The target is an (S)-ureidoglycine aminohydrolase cupin domain-containing protein from Gammaproteobacteria.

Target sequence, possibly one domain of the protein: MIKIEKPDPKKLEEIKQWEVWEKEPCTFDHDQQKTESFYIIEGKASLSTDTGINVDISAGNLVTVESGQIVHWHVHETIKKHFRFYD

Starting nanobody, numbered sequentially along the chain: QVQLVESGGGLVQAGGSLRLSCAASGYTSSIARMGWYRQAPGKERELVAGIYLDRSFTYYADSVKGRFTISRDNAKNTVYLQMNSLKPEDTAVYYCAAARDDHGAPGYWGQGTQVTVSS

Computed backbone of the complex, before any changes:
């Protein structure tokens, strides 16, 4: 399950306190062992899974990826994101 | 196994400066990210600053931007936190932490060093 939403201003203030990650254009796989939420500050990417999910993400998206899946990333433009993991 | 040892804490007057050091030892070749966190009494531990070791990327909590600088010495596997313009609100135990996954939560923590800023 991959959920994409736009956070309200209160949630965005919380998100701004999360860790930051940056990645240049590339393709990689991420083994999603923990549920993650991340907010795209800038950039563009495509995400896919072996269960047939295919989504495009860009600045302003709050993305939640449930644990237990491998996510295939294709970074088209350098991504900068806030991120947080959940147990 | 990775071990992290902090140093450089102490007592300083408001407006002063301190430089914290974090030396990493053990199986350090797999460390992707290091950072500083702090915890004041009765508060949750919070991010201060982080640095990615495989690229020149650093990030800071809003409360310390412009005052604190994170840096590294790759030859010694050491990360520094230069703390300038210190305020009483910066009083906390400061922890160094490391993550093997540049996208993951920190898995290794130091024991902490006390920083006390007097008014």
């Amino acid at each position: 399950m991959i959920k994409i939403e736009k956070p309200d201003p209160k949630k965005l203030e919380e998100i701004k306190q999360w860790e930051v990650w940056e990645k240049e254009p590339c393709t990689f796989d991420h083994d999603q062992q923990k549920t993650e939420s991340f907010y795209i500050i800038e950039g563009k990417a495509s995400l896919s899974t072996d269960t047939g999910i295919n989504v495009d993400i860009s600045a302003g998206n709050l993305v939640t990826v449930e644990s237990g899946q491998i996510v295939h990333w294709h970074v088209h433009e350098t991504i900068k994101k806030h991120f947080r993991f959940y147990d | 196994q990775v071990q992290l040892v902090e140093s450089g804490g102490g007592l300083v007057q408001a407006g002063g400066s301190l430089r914290l050091s974090c030396a990493a030892s053990g199986y350090t070749s797999s460390i992707a990210r290091m950072g500083w966190y702090r915890q004041a009494p009765g508060k949750e531990r919070e991010l201060v600053a982080g640095i990615y070791l495989d690229r020149s990327f650093t990030y800071y909590a809003d409360s310390v931007k412009g005052r604190f600088t994170i840096s590294r010495d790759n030859a010694k596997n050491t990360v520094y936190l230069q703390m300038n313009s210190l305020k009483p609100e910066d009083t906390a135990v400061y922890y160094c932490a490391a993550a093997r996954d540049d996208h993951g939560a920190p898995g290794y923590w130091g024991q902490g060093t006390q920083v006390t800023v007097s008014s």

All structures and binding effects described here are predicted by computation, and none has been measured in a laboratory.

What happens when D101Y puts an aromatic ring in the binder's CDR3? The predicted effect is neutral relative to the starting design, our first reference. Asp101 only grazes the target's His30, and Tyr101 finds no lasting partner, so there seems to be little to lose or gain. A salt bridge appears elsewhere, between the binder's Glu44 and the target's Arg84, but brings no net advantage. The reference stays the same.

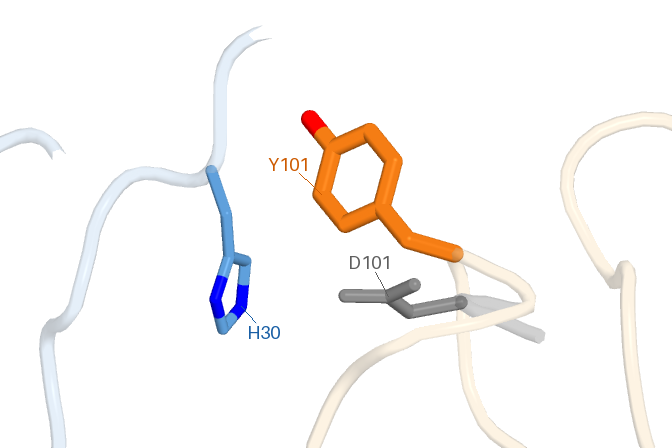
D101Y near the target's His30, with the old side chain in gray, the new one in orange and target residues in blue. The close-ups each come from a single predicted structure, whose polar contacts are dashed; the text follows the consensus of the predictions, so the two can differ.

How does the binder respond to R55K in CDR2 together with H103T in CDR3? This mutant is computed to be unfavorable. In the reference, Arg55 hydrogen-bonds to the backbone of the target's Glu22, while His103 lies against the target's Trp21, His30 and Lys81 and hydrogen-bonds to Glu36 and Lys81. The mutant cannot be placed reliably on the target. Lysine offers fewer hydrogen-bonding options than arginine, and threonine covers less surface than histidine, so either mutation could be responsible.

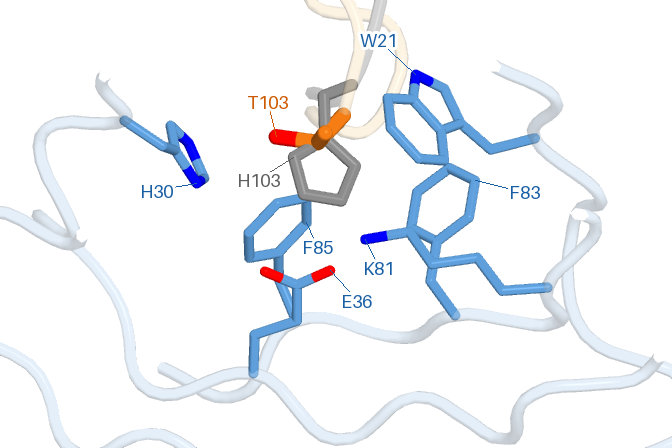
H103T with the target's Trp21, His30, Glu36, Lys81, Phe83 and Phe85.

What about pairing F57L in CDR2 with G104H in CDR3? The predicted effect is negative. The binder's Phe57 normally rests along the target's Val20, Trp21 and Glu22, and Gly104 just brushes the target's Phe83 and Phe85. With both replaced, no dependable binding arrangement emerges. Leucine may be a poor stand-in for a flat ring, or histidine may crowd a spot that had no side chain, but this mutant cannot separate the two.

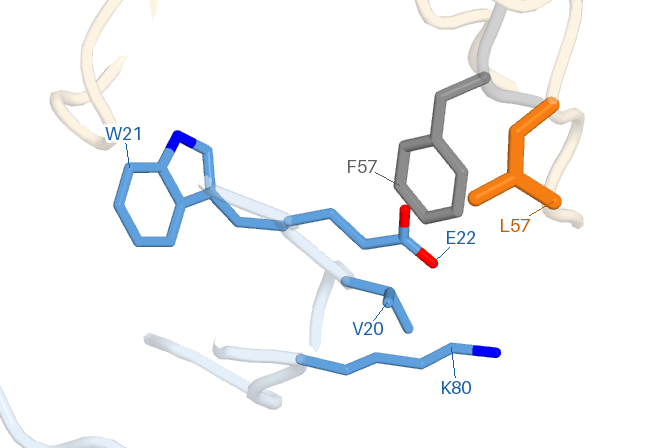
F57L beside the target's Val20, Trp21, Glu22 and Lys80.

And if position 57 changes alone, with F57K? This mutation is computed to be unfavorable, and the binder's placement is again uncertain. Lysine might seem a reasonable neighbor for the target's Glu22, but it replaces a broad nonpolar face with a flexible, charged chain. The likely lesson is that the target's strand from Val20 to Glu22 is better served by a ring lying across it.

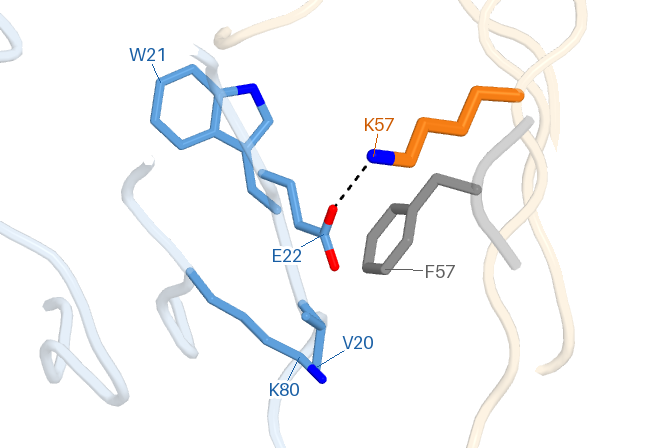
F57K beside the target's Val20, Trp21, Glu22 and Lys80.

What do the neighboring CDR3 mutations A105D and P106L do? Their predicted effect is strongly positive, and the mutant becomes the reference. Ala105 made only glancing contact with the target's Phe85, whereas Asp105 settles against Phe85 and Lys34 and forms a salt bridge with the lysine. Pro106 had no regular partner, and Leu106 just reaches the target's Glu19. Nearby, the binder's Asp102 gains a hydrogen bond to the target's Trp21, and His103 gains one to the target's His30.

The new charge pair is an appealing explanation, but removing a proline also frees the backbone and may let the loop sit differently. The credit belongs to the two mutations together.

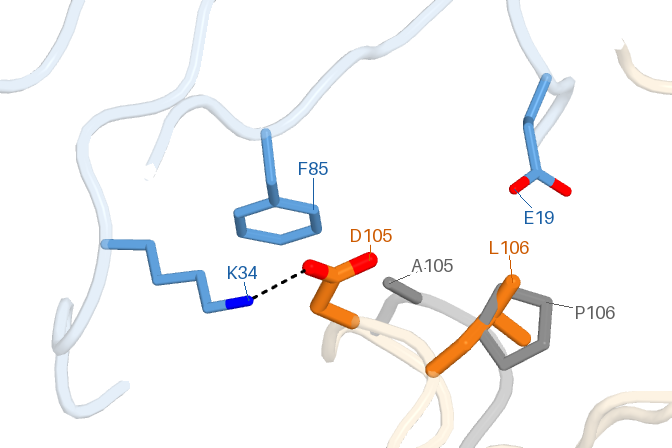
A105D and P106L with the target's Glu19, Lys34 and Phe85.

Suppose two arginines are replaced at once, by R33Q in CDR1 and R55H in CDR2? The mutant is computed to be strongly unfavorable. In the reference, Arg33 forms a salt bridge with the target's Glu19 and leans on Phe83. Arg55 bonds to the backbone of the target's Glu22, though it also sits near the like charge of Lys23. The mutant has no trustworthy position on the target. Histidine could ease that repulsion, but glutamine cannot form the salt bridge, and we cannot tell how much each mutation matters.

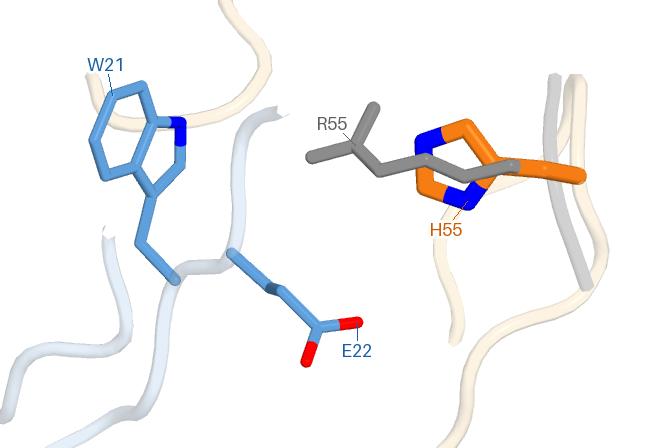
R55H, with the mutant laid onto the reference's pose, near the target's Trp21 and Glu22.

Can one ring stand in for another with Y59H, in CDR2? The predicted effect is negative. The binder's Tyr59 covers the target's Glu19 and Val20 and donates a hydrogen bond to Glu19. His59 still touches both residues, but bonds to the backbone of Val20 instead, and the bond between the binder's His103 and the target's His30 disappears. The shorter side chain probably cannot reproduce the reach of tyrosine's hydroxyl.

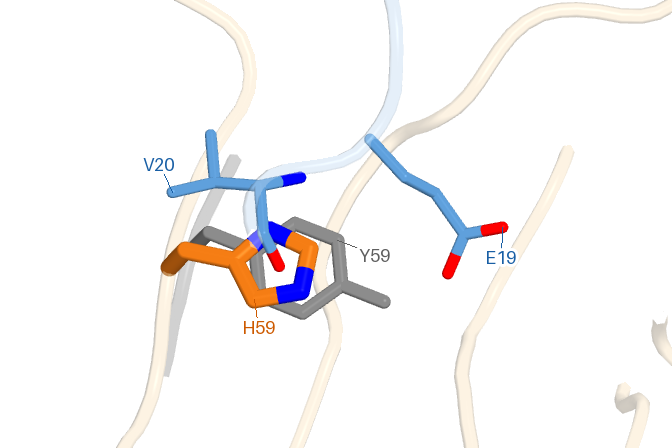
Y59H beside the target's Glu19 and Val20.

What does an extra methylene group do in D102E, in CDR3? It is computed to be unfavorable. The binder's Asp102 both hydrogen-bonds to the target's Trp21 and forms a salt bridge with Lys23. Glu102 preserves the salt bridge but loses the bond to the tryptophan. Since the charge is unchanged, the position of the carboxylate appears to matter, and aspartate holds it at a more suitable distance.

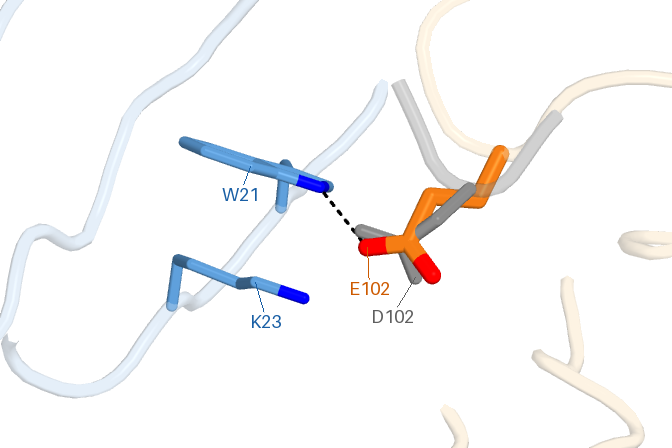
D102E with the target's Trp21 and Lys23.

How does the CDR1 mutation R33Y fare? Its predicted effect is strongly negative, and no convincing complex is found. In principle, tyrosine could lie against the target's Phe83 as Arg33 does, and could even hydrogen-bond to Glu19. It has no positive charge, however, and its rigid ring cannot follow the path of an arginine chain. Either difference could explain the result.

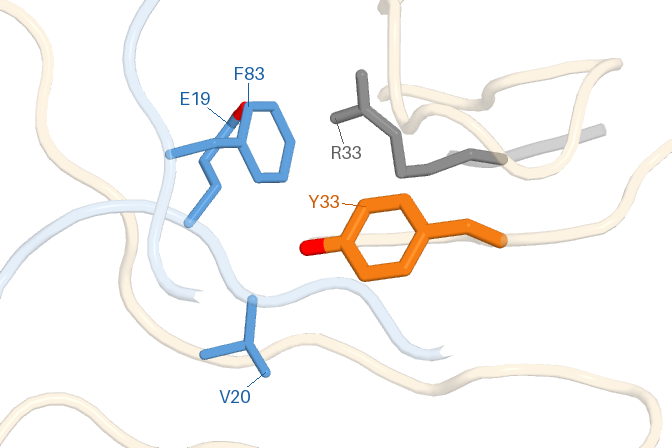
R33Y near the target's Glu19, Val20 and Phe83.

What if the charge at that position is kept, with R33K? This too is computed to be strongly unfavorable, leaving the binder without a well-defined placement. Positive charge alone is therefore not enough. Arginine ends in a flat guanidinium group that can share several hydrogen bonds with a carboxylate and also lie against an aromatic ring. That combination plausibly suits the target's Glu19 and Phe83 in a way that neither lysine nor tyrosine can match.

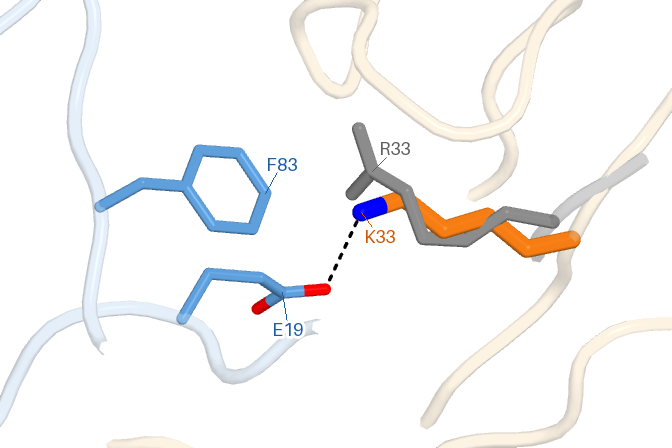
R33K near the target's Glu19 and Phe83.

What follows from trimming a CDR2 side chain to a methyl group with Y59A? The predicted effect is negative and large. Alanine has neither the ring that covers the target's Glu19 and Val20 nor the hydroxyl that bonds to Glu19, and the mutant's position cannot be established with confidence. Histidine was less costly here, which suggests that the ring contributes something of its own.

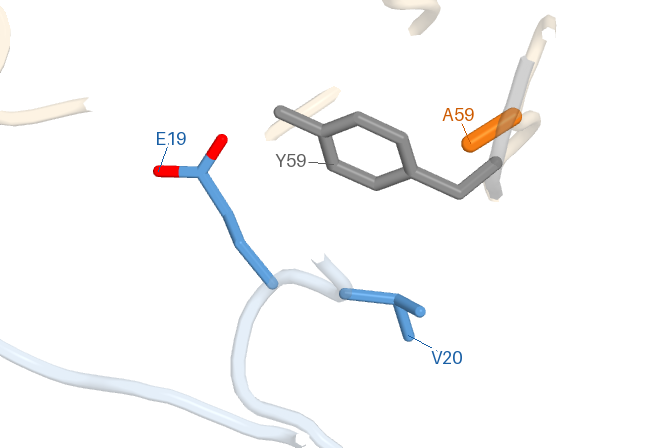
Y59A beside the target's Glu19 and Val20.

What happens when H103M exchanges a polar ring in CDR3 for a flexible, nonpolar chain? The mutation is computed to be favorable and is carried into the reference. His103 sat among the target's Trp21, Phe28, His30, Trp73 and Lys81, with hydrogen bonds to His30 and Lys81. Met103 keeps the aromatic neighbors but gives up those bonds and the contact with Lys81. The binder's Asp102 also loses its salt bridge with the target's Lys23.

A gain despite these losses suggests that this aromatic pocket rewards nonpolar fit more than polar bonding. Methionine can bend to fit between the rings, and it is easier to remove from water than histidine.

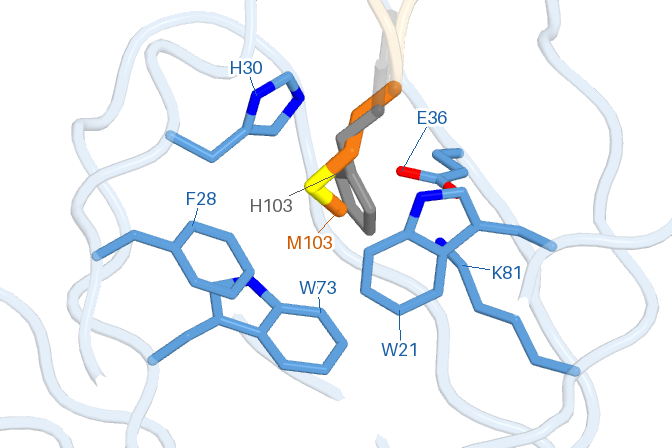
H103M among the target's Trp21, Phe28, His30, Glu36, Trp73 and Lys81.

How about adding an acidic side chain farther along CDR3, with G107D? The predicted effect is positive, and this mutant becomes the reference. Neither Gly107 nor Asp107 maintains a contact with the target, so the contacts do not explain the gain. Replacing glycine might restrict the loop's flexibility in a useful way, but that is conjecture.

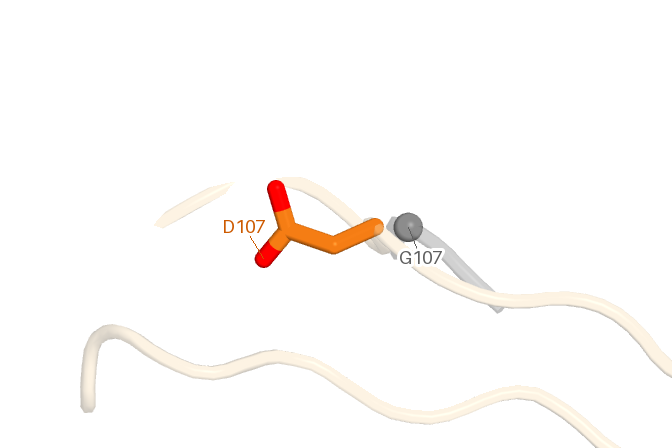
G107D, with no target residue close enough to be drawn.

Does another CDR3 glycine behave the same way under G104T? No, this mutation is computed to be strongly unfavorable. The binder's Gly104 lightly touches the target's Phe83 and Phe85, while Thr104 retains only a faint contact with Phe85. So small a difference hardly accounts for so large a penalty. Glycine may allow a backbone shape or a close approach that branched threonine cannot. That would also fit the earlier mutant containing G104H, although its second mutation clouds the comparison.

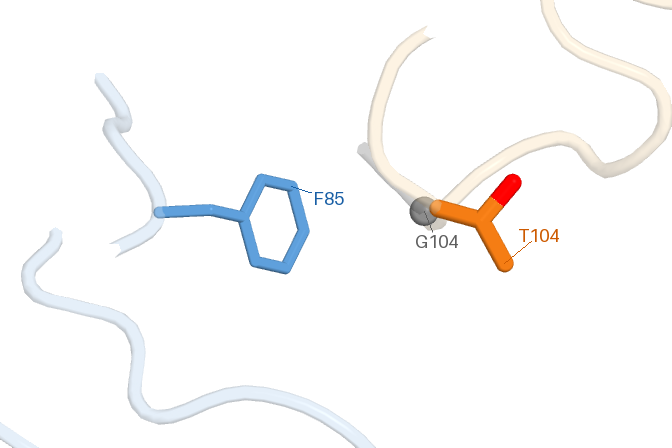
G104T next to the target's Phe85.

Would a branched hydrocarbon serve in CDR2, with Y59I? The predicted effect is strongly negative. Ile59 still touches the target's Glu19, but cannot hydrogen-bond to it and no longer contacts Val20. The disturbance spreads: the binder's Arg33 loses contact with the target's Phe83, and Phe57 with Val20. A new salt bridge from the binder's Asp54 to the target's Lys23 does not compensate. Tyr59 may thus help to position the residues around it.

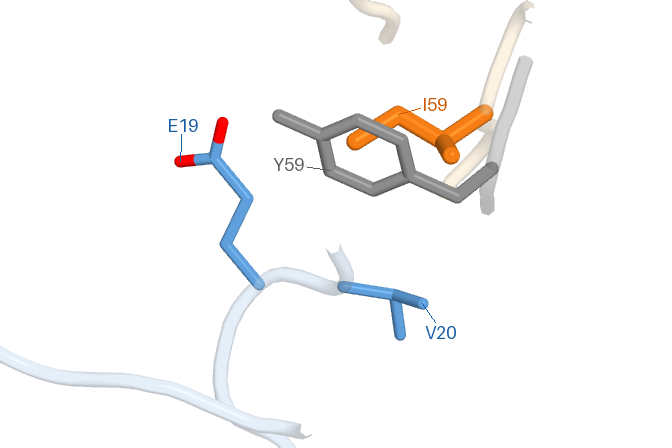
Y59I beside the target's Glu19 and Val20.

And a small polar side chain at the same position, with Y59N? It is computed to be unfavorable by a wide margin. Asn59 touches the target's Val20 and hydrogen-bonds to its backbone, much as histidine did, but loses Glu19 altogether. Taken together, the histidine, alanine, isoleucine and asparagine mutants suggest that this site needs both a broad ring and a hydrogen-bond donor that reaches Glu19.

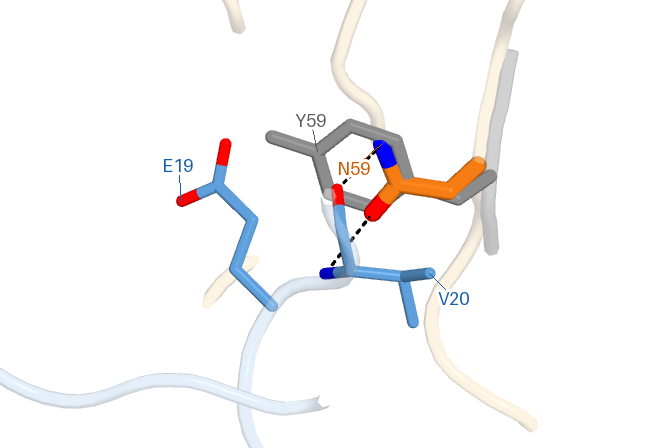
Y59N beside the target's Glu19 and Val20.

What does R33Y do now that the reference contains Met103 and Asp107? Once more the predicted effect is strongly negative. Arg33 still pairs with the target's Glu19 and rests against Phe83 in this reference, and the tyrosine mutant again yields no reliable complex. The changes in CDR3 apparently do not relieve the dependence on this arginine.

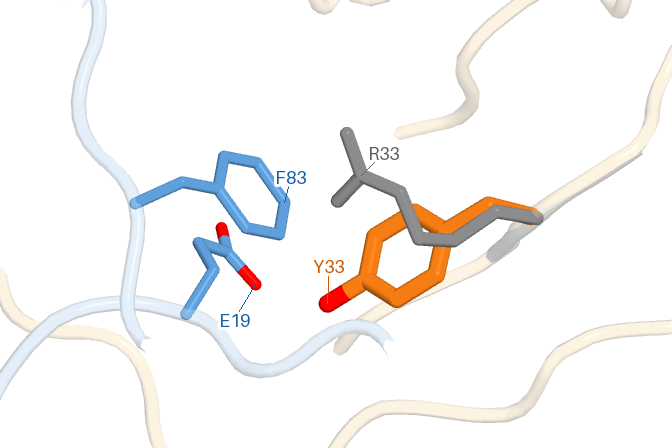
R33Y, with the mutant laid onto the reference's pose, near the target's Glu19 and Phe83.

The best design overall carries H103M, A105D, P106L and G107D, all in CDR3. It is computed to be far more favorable than the starting nanobody, and its interface is predicted with confidence.

Final sequence: QVQLVESGGGLVQAGGSLRLSCAASGYTSSIARMGWYRQAPGKERELVAGIYLDRSFTYYADSVKGRFTISRDNAKNTVYLQMNSLKPEDTAVYYCAAARDDMGDLDYWGQGTQVTVSS

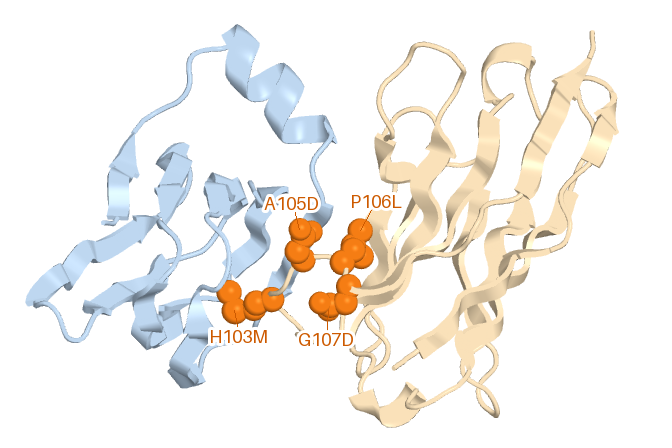
The whole final complex, with the target in pale blue, the binder in pale orange and the side chains that differ from the start as orange spheres.

So what does this target want from a binder? The predictions favor a close hold on its strand from Glu19 to Glu22. Around the target's Glu19, they call for arginine at binder position 33, for its salt bridge and its contact with Phe83, and tyrosine at 59, for its ring and hydroxyl. The binder's framework residues Tyr37 and Leu47 also contact Glu19, and Tyr52 bonds to the backbone of Val20 while resting against Trp21, though none of these was varied. Farther along, the predictions support keeping the ring of Phe57. Arg55 bonds to the target's backbone there, but was never changed alone.

In CDR3, they favor a short acidic side chain at 102 to bond with the target's Trp21, methionine at 103 for the aromatic pocket, and glycine at 104. Asp105, which pairs with the target's Lys34 despite the nearby like charge of Asp87, is favored together with Leu106. Asp107 helps without a lasting contact. Position 101 tolerated tyrosine early on, although Asp101 hydrogen-bonds to the target's His30 in the final design.

The predictions argue against shrinking the binder's Tyr59, putting lysine at 57, or adding bulk at 104. They also warn against assuming that a similar side chain will do: lysine for Arg33 and glutamate for Asp102 both keep the charge, yet both are computed to be unfavorable.